The target is a Cro/Cl family transcriptional regulator from Vibrio.

Target sequence: MNKLREFLNGLSPIDQSQFATDCGTTIASLRTAISKKSKLGAALCMKIEVQSHQKVTRLDLLSTTDCLAIWPNEFNRSNLELNL

Starting nanobody, numbered sequentially along the chain: EVQLVESGGGLVQPGGSLRLSCAASGRTSSLKAYGWFRQAPGKGRELVASIRATTSITYYPDSVEGRFTISRDNAKRMVYLQMNSLRAEDTAVYYCAAVEEPTLYFTFDYWGQGTQVTVSS

Modelled complex:
């Protein structure tokens, strides 16, 4: 969640709101989730990664365990290579 | 249908600057990202800049970061690439591209014909 906070803080206020809209949510909802350390849904995490140009990744937003459970084909290969 | 037309390519000395333009026409309201790609002889096509259609969020690979700037003029349906501090290795054909649904893999649906940029003393 720190990466998401830093990324949002680097945008203008207008771009923060538009980024959230592009992800299918609101800036207020993102800020609340950051403040409360709420787990983000899988679809929102994917949209954040796409819309941020991978500056904030799904691994920045969810645990390795959660990413493996949700995207087992994609992260199984990545985690094997990272752990080697 | 979407058409993209690049202009502004040419010959420039090392250390020089050049501004590429891309005019978008047709059904452009559905486009959500634009990019500039380049392809040098014998090389694969590589992304050098990308911009979201609705925000100022941009991407640059390390090879051009700090030297190239992508920008848009929504009213004129124009995308620009400002290239500064040009080097011989920047010599390539530069393509404008656009996509309706951005993905993690920088896949683009629409492409221009390309404009040649040559950096030579």
């Amino acid at each position: 969640m720190n990466k998401l906070r830093e990324f949002l803080n680097g945008l203008s206020p207008i771009d923060q709101s538009q980024f959230a809209t592009d992800c299918g949510t609101t800036i207020a909802s993102l800020r609340t989730a950051i403040s409360k350390k709420s787990k983000l849904g899988a679809a929102l995490c994917m949209k954040i990664e796409v819309q941020s140009h991978q500056k904030v990744t799904r691994l920045d937003l969810l645990s390795t365990t959660d990413c493996l459970a949700i995207w087992p084909n994609e992260f199984n290969r990545s985690n094997l290579e990272l752990n080697l | 249908e979407v058409q993209l037309v690049e202009s502004g390519g040419g010959l420039v000395q090392p250390g020089g600057s050049l501004r590429l333009s891309c005019a978008a026409s047709g059904r452009t309201s559905s486009l959500k990202a634009y990019g500039w790609f380049r392809q040098a002889p014998g090389k694969g096509r590589e992304l050098v800049a990308s911009i979201r259609a609705t925000t100022s969020i941009t991407y640059y690979p390390d090879s051009v970061e700090g030297r190239f700037t992508i920008s848009r003029d929504n009213a004129k349906r124009m995308v620009y690439l400002q290239m500064n501090s040009l080097r011989a290795e920047d010599t390539a054909v530069y393509y404008c591209a656009a996509v309706e649904e951005p993905t993690l893999y920088f896949t683009f649906d629409y492409w221009g014909q390309g404009t040649q940029v040559t950096v030579s003393s």

Every structure and outcome here comes from computation, and none has been measured.

What does S56F, in the binder's CDR2, do to the starting design? The design ranks worse. S56 hydrogen-bonds to target D15 through both backbone and side chain, whereas the mutant has no reliable modelled pose. Phenylalanine removes the hydroxyl and probably puts too much bulk beside the aspartate.

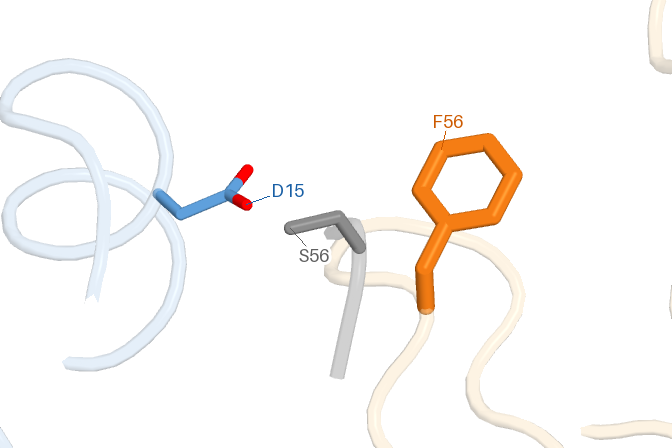
S56F near target D15, with the old side chain gray, the new one orange and target residues blue. Throughout, dashed lines are the polar contacts of just the one model drawn; the discussion ignores those that don't recur across predictions.

How does R52N/T54L, also in CDR2, compare? It is a poorer predicted binder than the start. Binder R52 hydrogen-bonds to the target's V50 backbone, Q51 and H53, while binder T54 rests on target Q18 and hydrogen-bonds to D22. The mutant's placement is uncertain. Asparagine has less reach and leucine no hydroxyl, so either could be responsible.

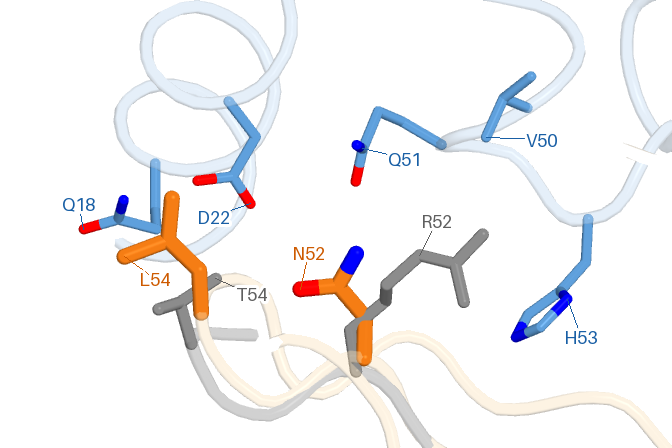
R52N/T54L overlaid on the earlier pose, with target Q18, D22, V50, Q51 and H53.

Where does the CDR2 pair S50D/I57V rank? It ranks worse than the start. Binder S50 hydrogen-bonds to target H53, and binder I57 nestles among target F7, L11, F19, S52 and H53. No dependable pose emerges for the mutant. The added charge or valine's smaller size may be the cause.

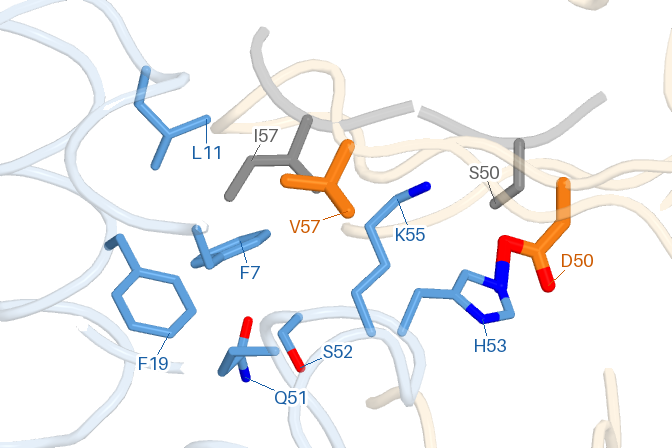
S50D/I57V with target F7, L11, F19, S52 and H53.

What happens with I57L alone? This design scores below the start, and its contacts cannot be assigned with confidence. Leucine matches isoleucine in size and is similarly hydrophobic, but it branches farther from the backbone. The patch around target F7, L11 and F19 therefore seems sensitive to shape.

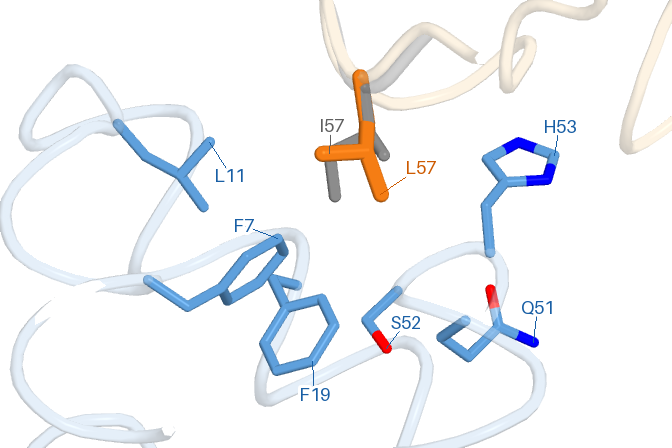
I57L with target F7, L11, F19, S52 and H53.

How does I57V/L104Q fare? It is expected to be a weaker binder than the start. L104, in the binder's CDR3, lies against target M46, E49, V50 and Q54, and its backbone hydrogen-bonds to Q54. The mutant finds no convincing pose. Both mutations plausibly weaken hydrophobic packing, and their effects cannot be separated.

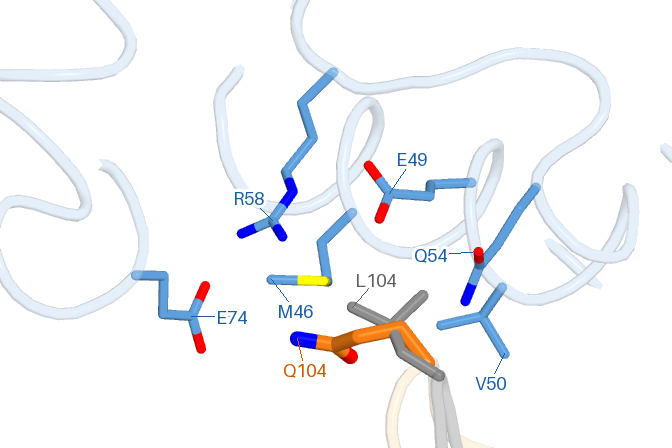
L104Q with target M46, E49, V50 and Q54.

What about P102F/L104R, both in CDR3? The design ranks worse than the start. Binder P102 only grazes target V50, while L104 packs against it and M46. The mutant's position is unresolved. Losing proline may loosen the loop, and arginine brings charge to a partly nonpolar surface.

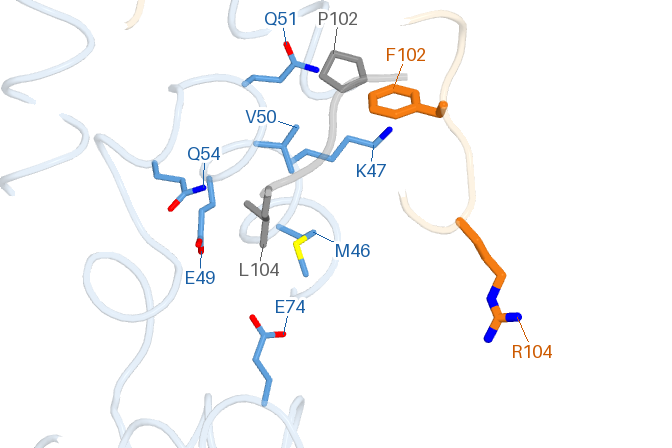
P102F/L104R overlaid on the earlier pose, with target M46, E49, V50 and Q54.

How does T54N/T103N, spanning CDR2 and CDR3, compare? It scores about level with the start, which remains the best design so far. Binder N54 keeps the packing on target Q18 but loses the hydrogen bond to D22. Binder N103, like the threonine, just brushes target V50, and binder F106 loses its packing on target H53. Neither lost contact appears essential.

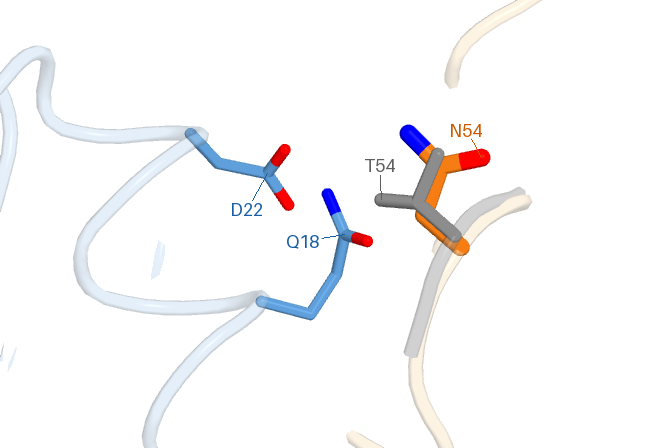
T54N with target Q18 and D22.

What is the effect of R52N/L104K? It gives a poorer predicted binder than the start, with no trustworthy pose. Asparagine may not reach the arginine's partners around target Q51, and lysine places a charge where leucine covers target M46 and V50. Neither mutation can be singled out.

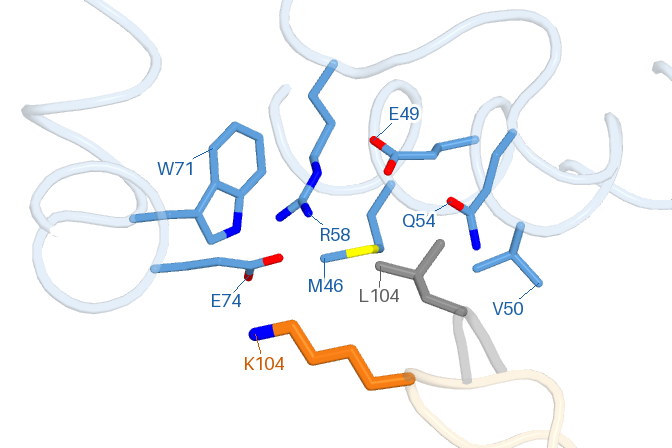
L104K overlaid on the earlier pose, with target M46, E49, V50 and Q54.

Where does the CDR2 pair T55N/T58S land? It scores below the start. Binder T55 leans on target Q18, and the backbone of binder T58 hydrogen-bonds to target K55. The mutant's contacts are uncertain. Serine could make the same backbone bond, so lost packing or a change in loop shape is a likelier explanation.

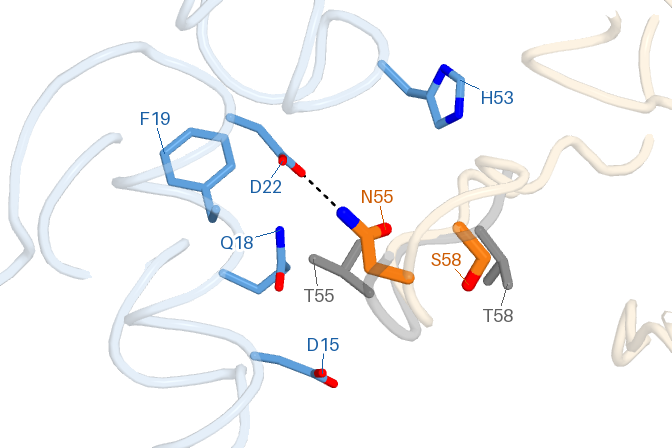
T55N/T58S with target D15, Q18, F19, D22 and H53.

How does S50L/I57G perform? It ranks worse than the start and settles into no clear pose. Leucine cannot make the serine's hydrogen bond to target H53, and glycine offers no side chain to target F7, L11 and F19. Either loss might be enough.

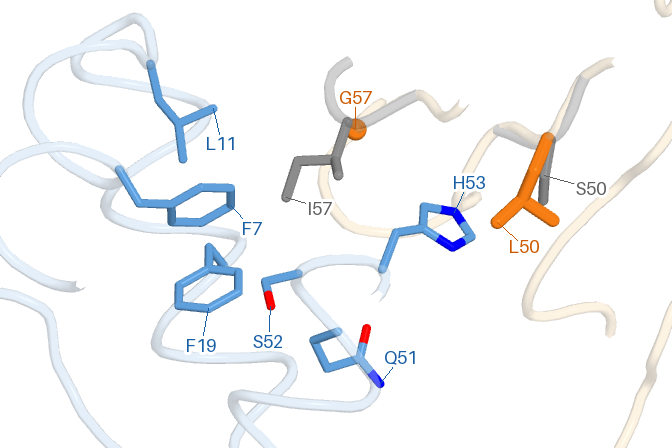
S50L/I57G overlaid on the earlier pose, with target F7, L11, F19, S52 and H53.

What does A33D/Y105D, in CDR1 and CDR3, do? It scores above the start and becomes the best design so far. Binder D33 lightly touches target H53, where alanine has no steady contact. Binder D105 gives up the tyrosine's faint contact with target E74. Binder R52 gains a hydrogen bond to the target's Q51 backbone, but binder S50 and L104 lose their bonds to the target, and I57 slips off target L11. These mixed changes do not clearly explain the gain, and neither mutation can take the credit alone.

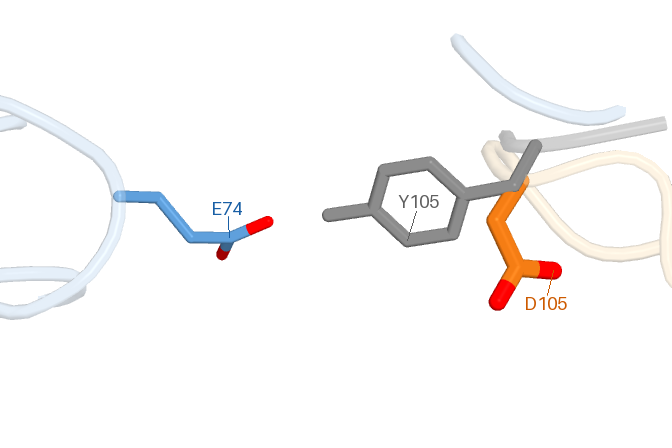
Y105D with target E74.

With A33D/Y105D carried forward, how does R52Y fare? It is expected to be a weaker binder than the best design so far. Binder R52 hydrogen-bonds to target V50 and Q51 and packs against Q51 and H53, while the tyrosine mutant cannot be placed reliably. A broad, rigid ring may fit poorly here.

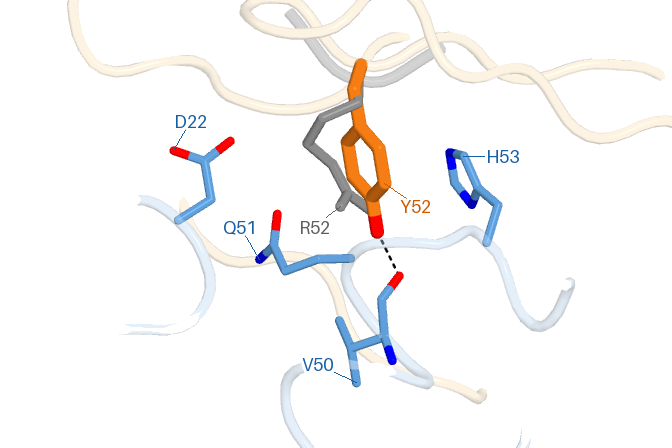
R52Y with target D22, V50, Q51 and H53.

What comes of I57V/Y59V in CDR2? It ranks far worse than the best design so far, and its pose is in doubt. Binder I57 contacts target F7, F19, S52 and H53, and binder Y59 also lies against H53. Shrinking both side chains probably leaves this surface poorly covered.

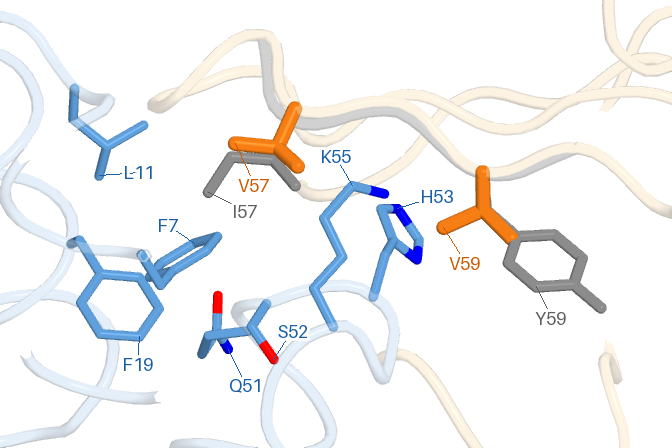
I57V/Y59V overlaid on the earlier pose, with target F7, L11, F19, S52 and H53.

How does the CDR3 pair V99T/T103S compare? It is a better predicted binder and takes over as the best design so far. Binder position 99 has no steady target contact before or after, and binder S103 gains only a glancing touch on target V50. So small a change in contacts does not account for the result, which may reflect the loop's conformation.

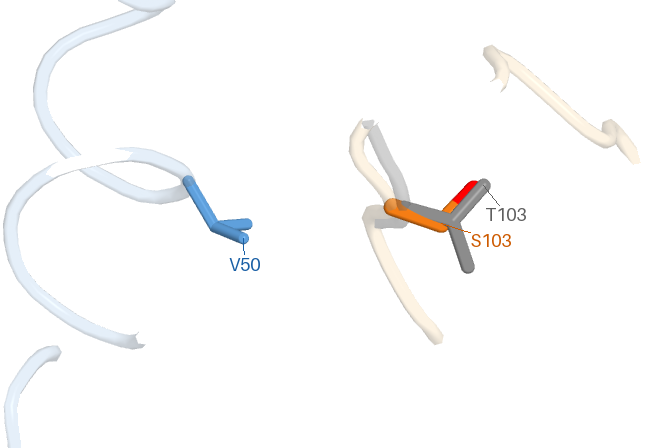
T103S with target V50.

With V99T/T103S also in place, what does S103A do? It scores below the best design so far. Alanine loses the light contact with target V50, although binder I57 picks up packing on target F19. Serine's hydroxyl may help shape the loop, but the contacts do not establish this.

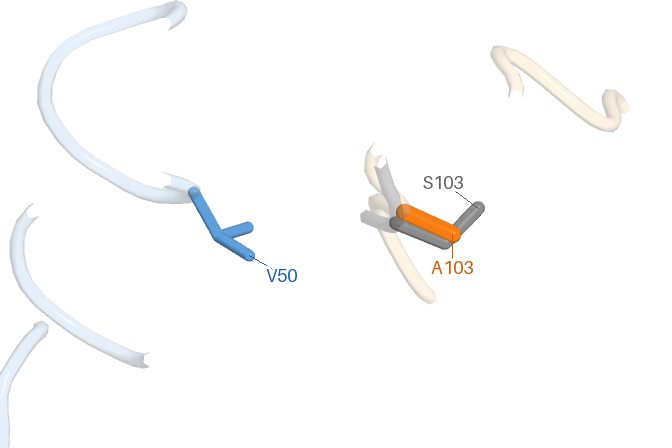
S103A with target V50.

What is the effect of R52L? It ranks far better than the best design so far and is kept. Binder L52 gives up the arginine's hydrogen bonds to target V50 and Q51 and packs against Q51 and H53. Binder D33 and S50 now both hydrogen-bond to target H53, and I57 regains target L11. A medium-sized nonpolar side chain seems to let its neighbours settle around the histidine, which bulky tyrosine or short, polar asparagine may not allow.

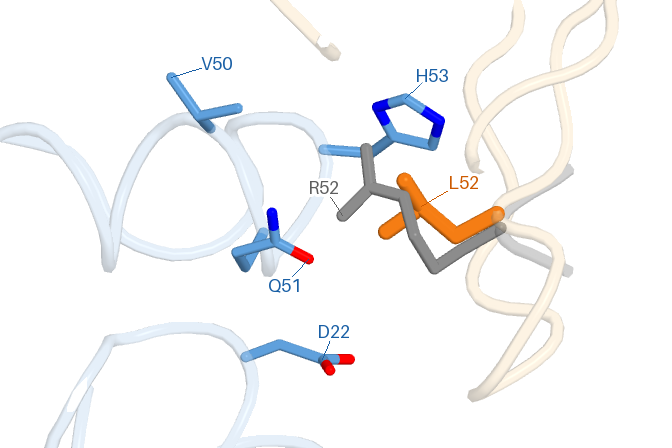
R52L with target D22, V50, Q51 and H53.

The best design overall carries A33D/R52L/V99T/T103S/Y105D. It ranks far better than the start, and its interface is predicted with confidence.

Final sequence: EVQLVESGGGLVQPGGSLRLSCAASGRTSSLKDYGWFRQAPGKGRELVASILATTSITYYPDSVEGRFTISRDNAKRMVYLQMNSLRAEDTAVYYCAATEEPSLDFTFDYWGQGTQVTVSS

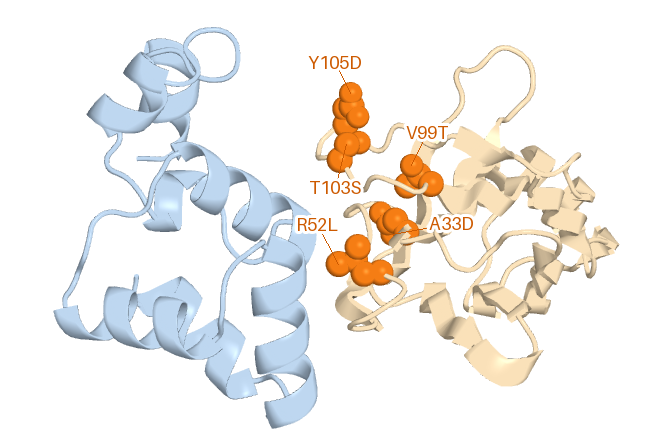
The final complex, with the target pale blue, the binder pale orange and the side chains that differ from the start as orange spheres.

The predictions favor a binder that surrounds target H53, with hydrogen bonds from D33 and S50 and packing from L52 and Y59. They favor isoleucine at binder position 57, against target F7, L11 and S52, and leucine at 104, against target M46, E49 and V50. Binder T54 and T55 cover target Q18, with T54 also bonding to D22 and T55 touching F19, while the backbone of binder T58 bonds to target K55. At binder position 103, serine is preferred to alanine.

The predictions disfavor aromatic rings at binder positions 52 and 56, and even a swap to leucine at 57. Designs with a smaller residue at 57, a polar or charged one at 104, or a replacement for S50 also rank worse, though those mutations are seen only in pairs.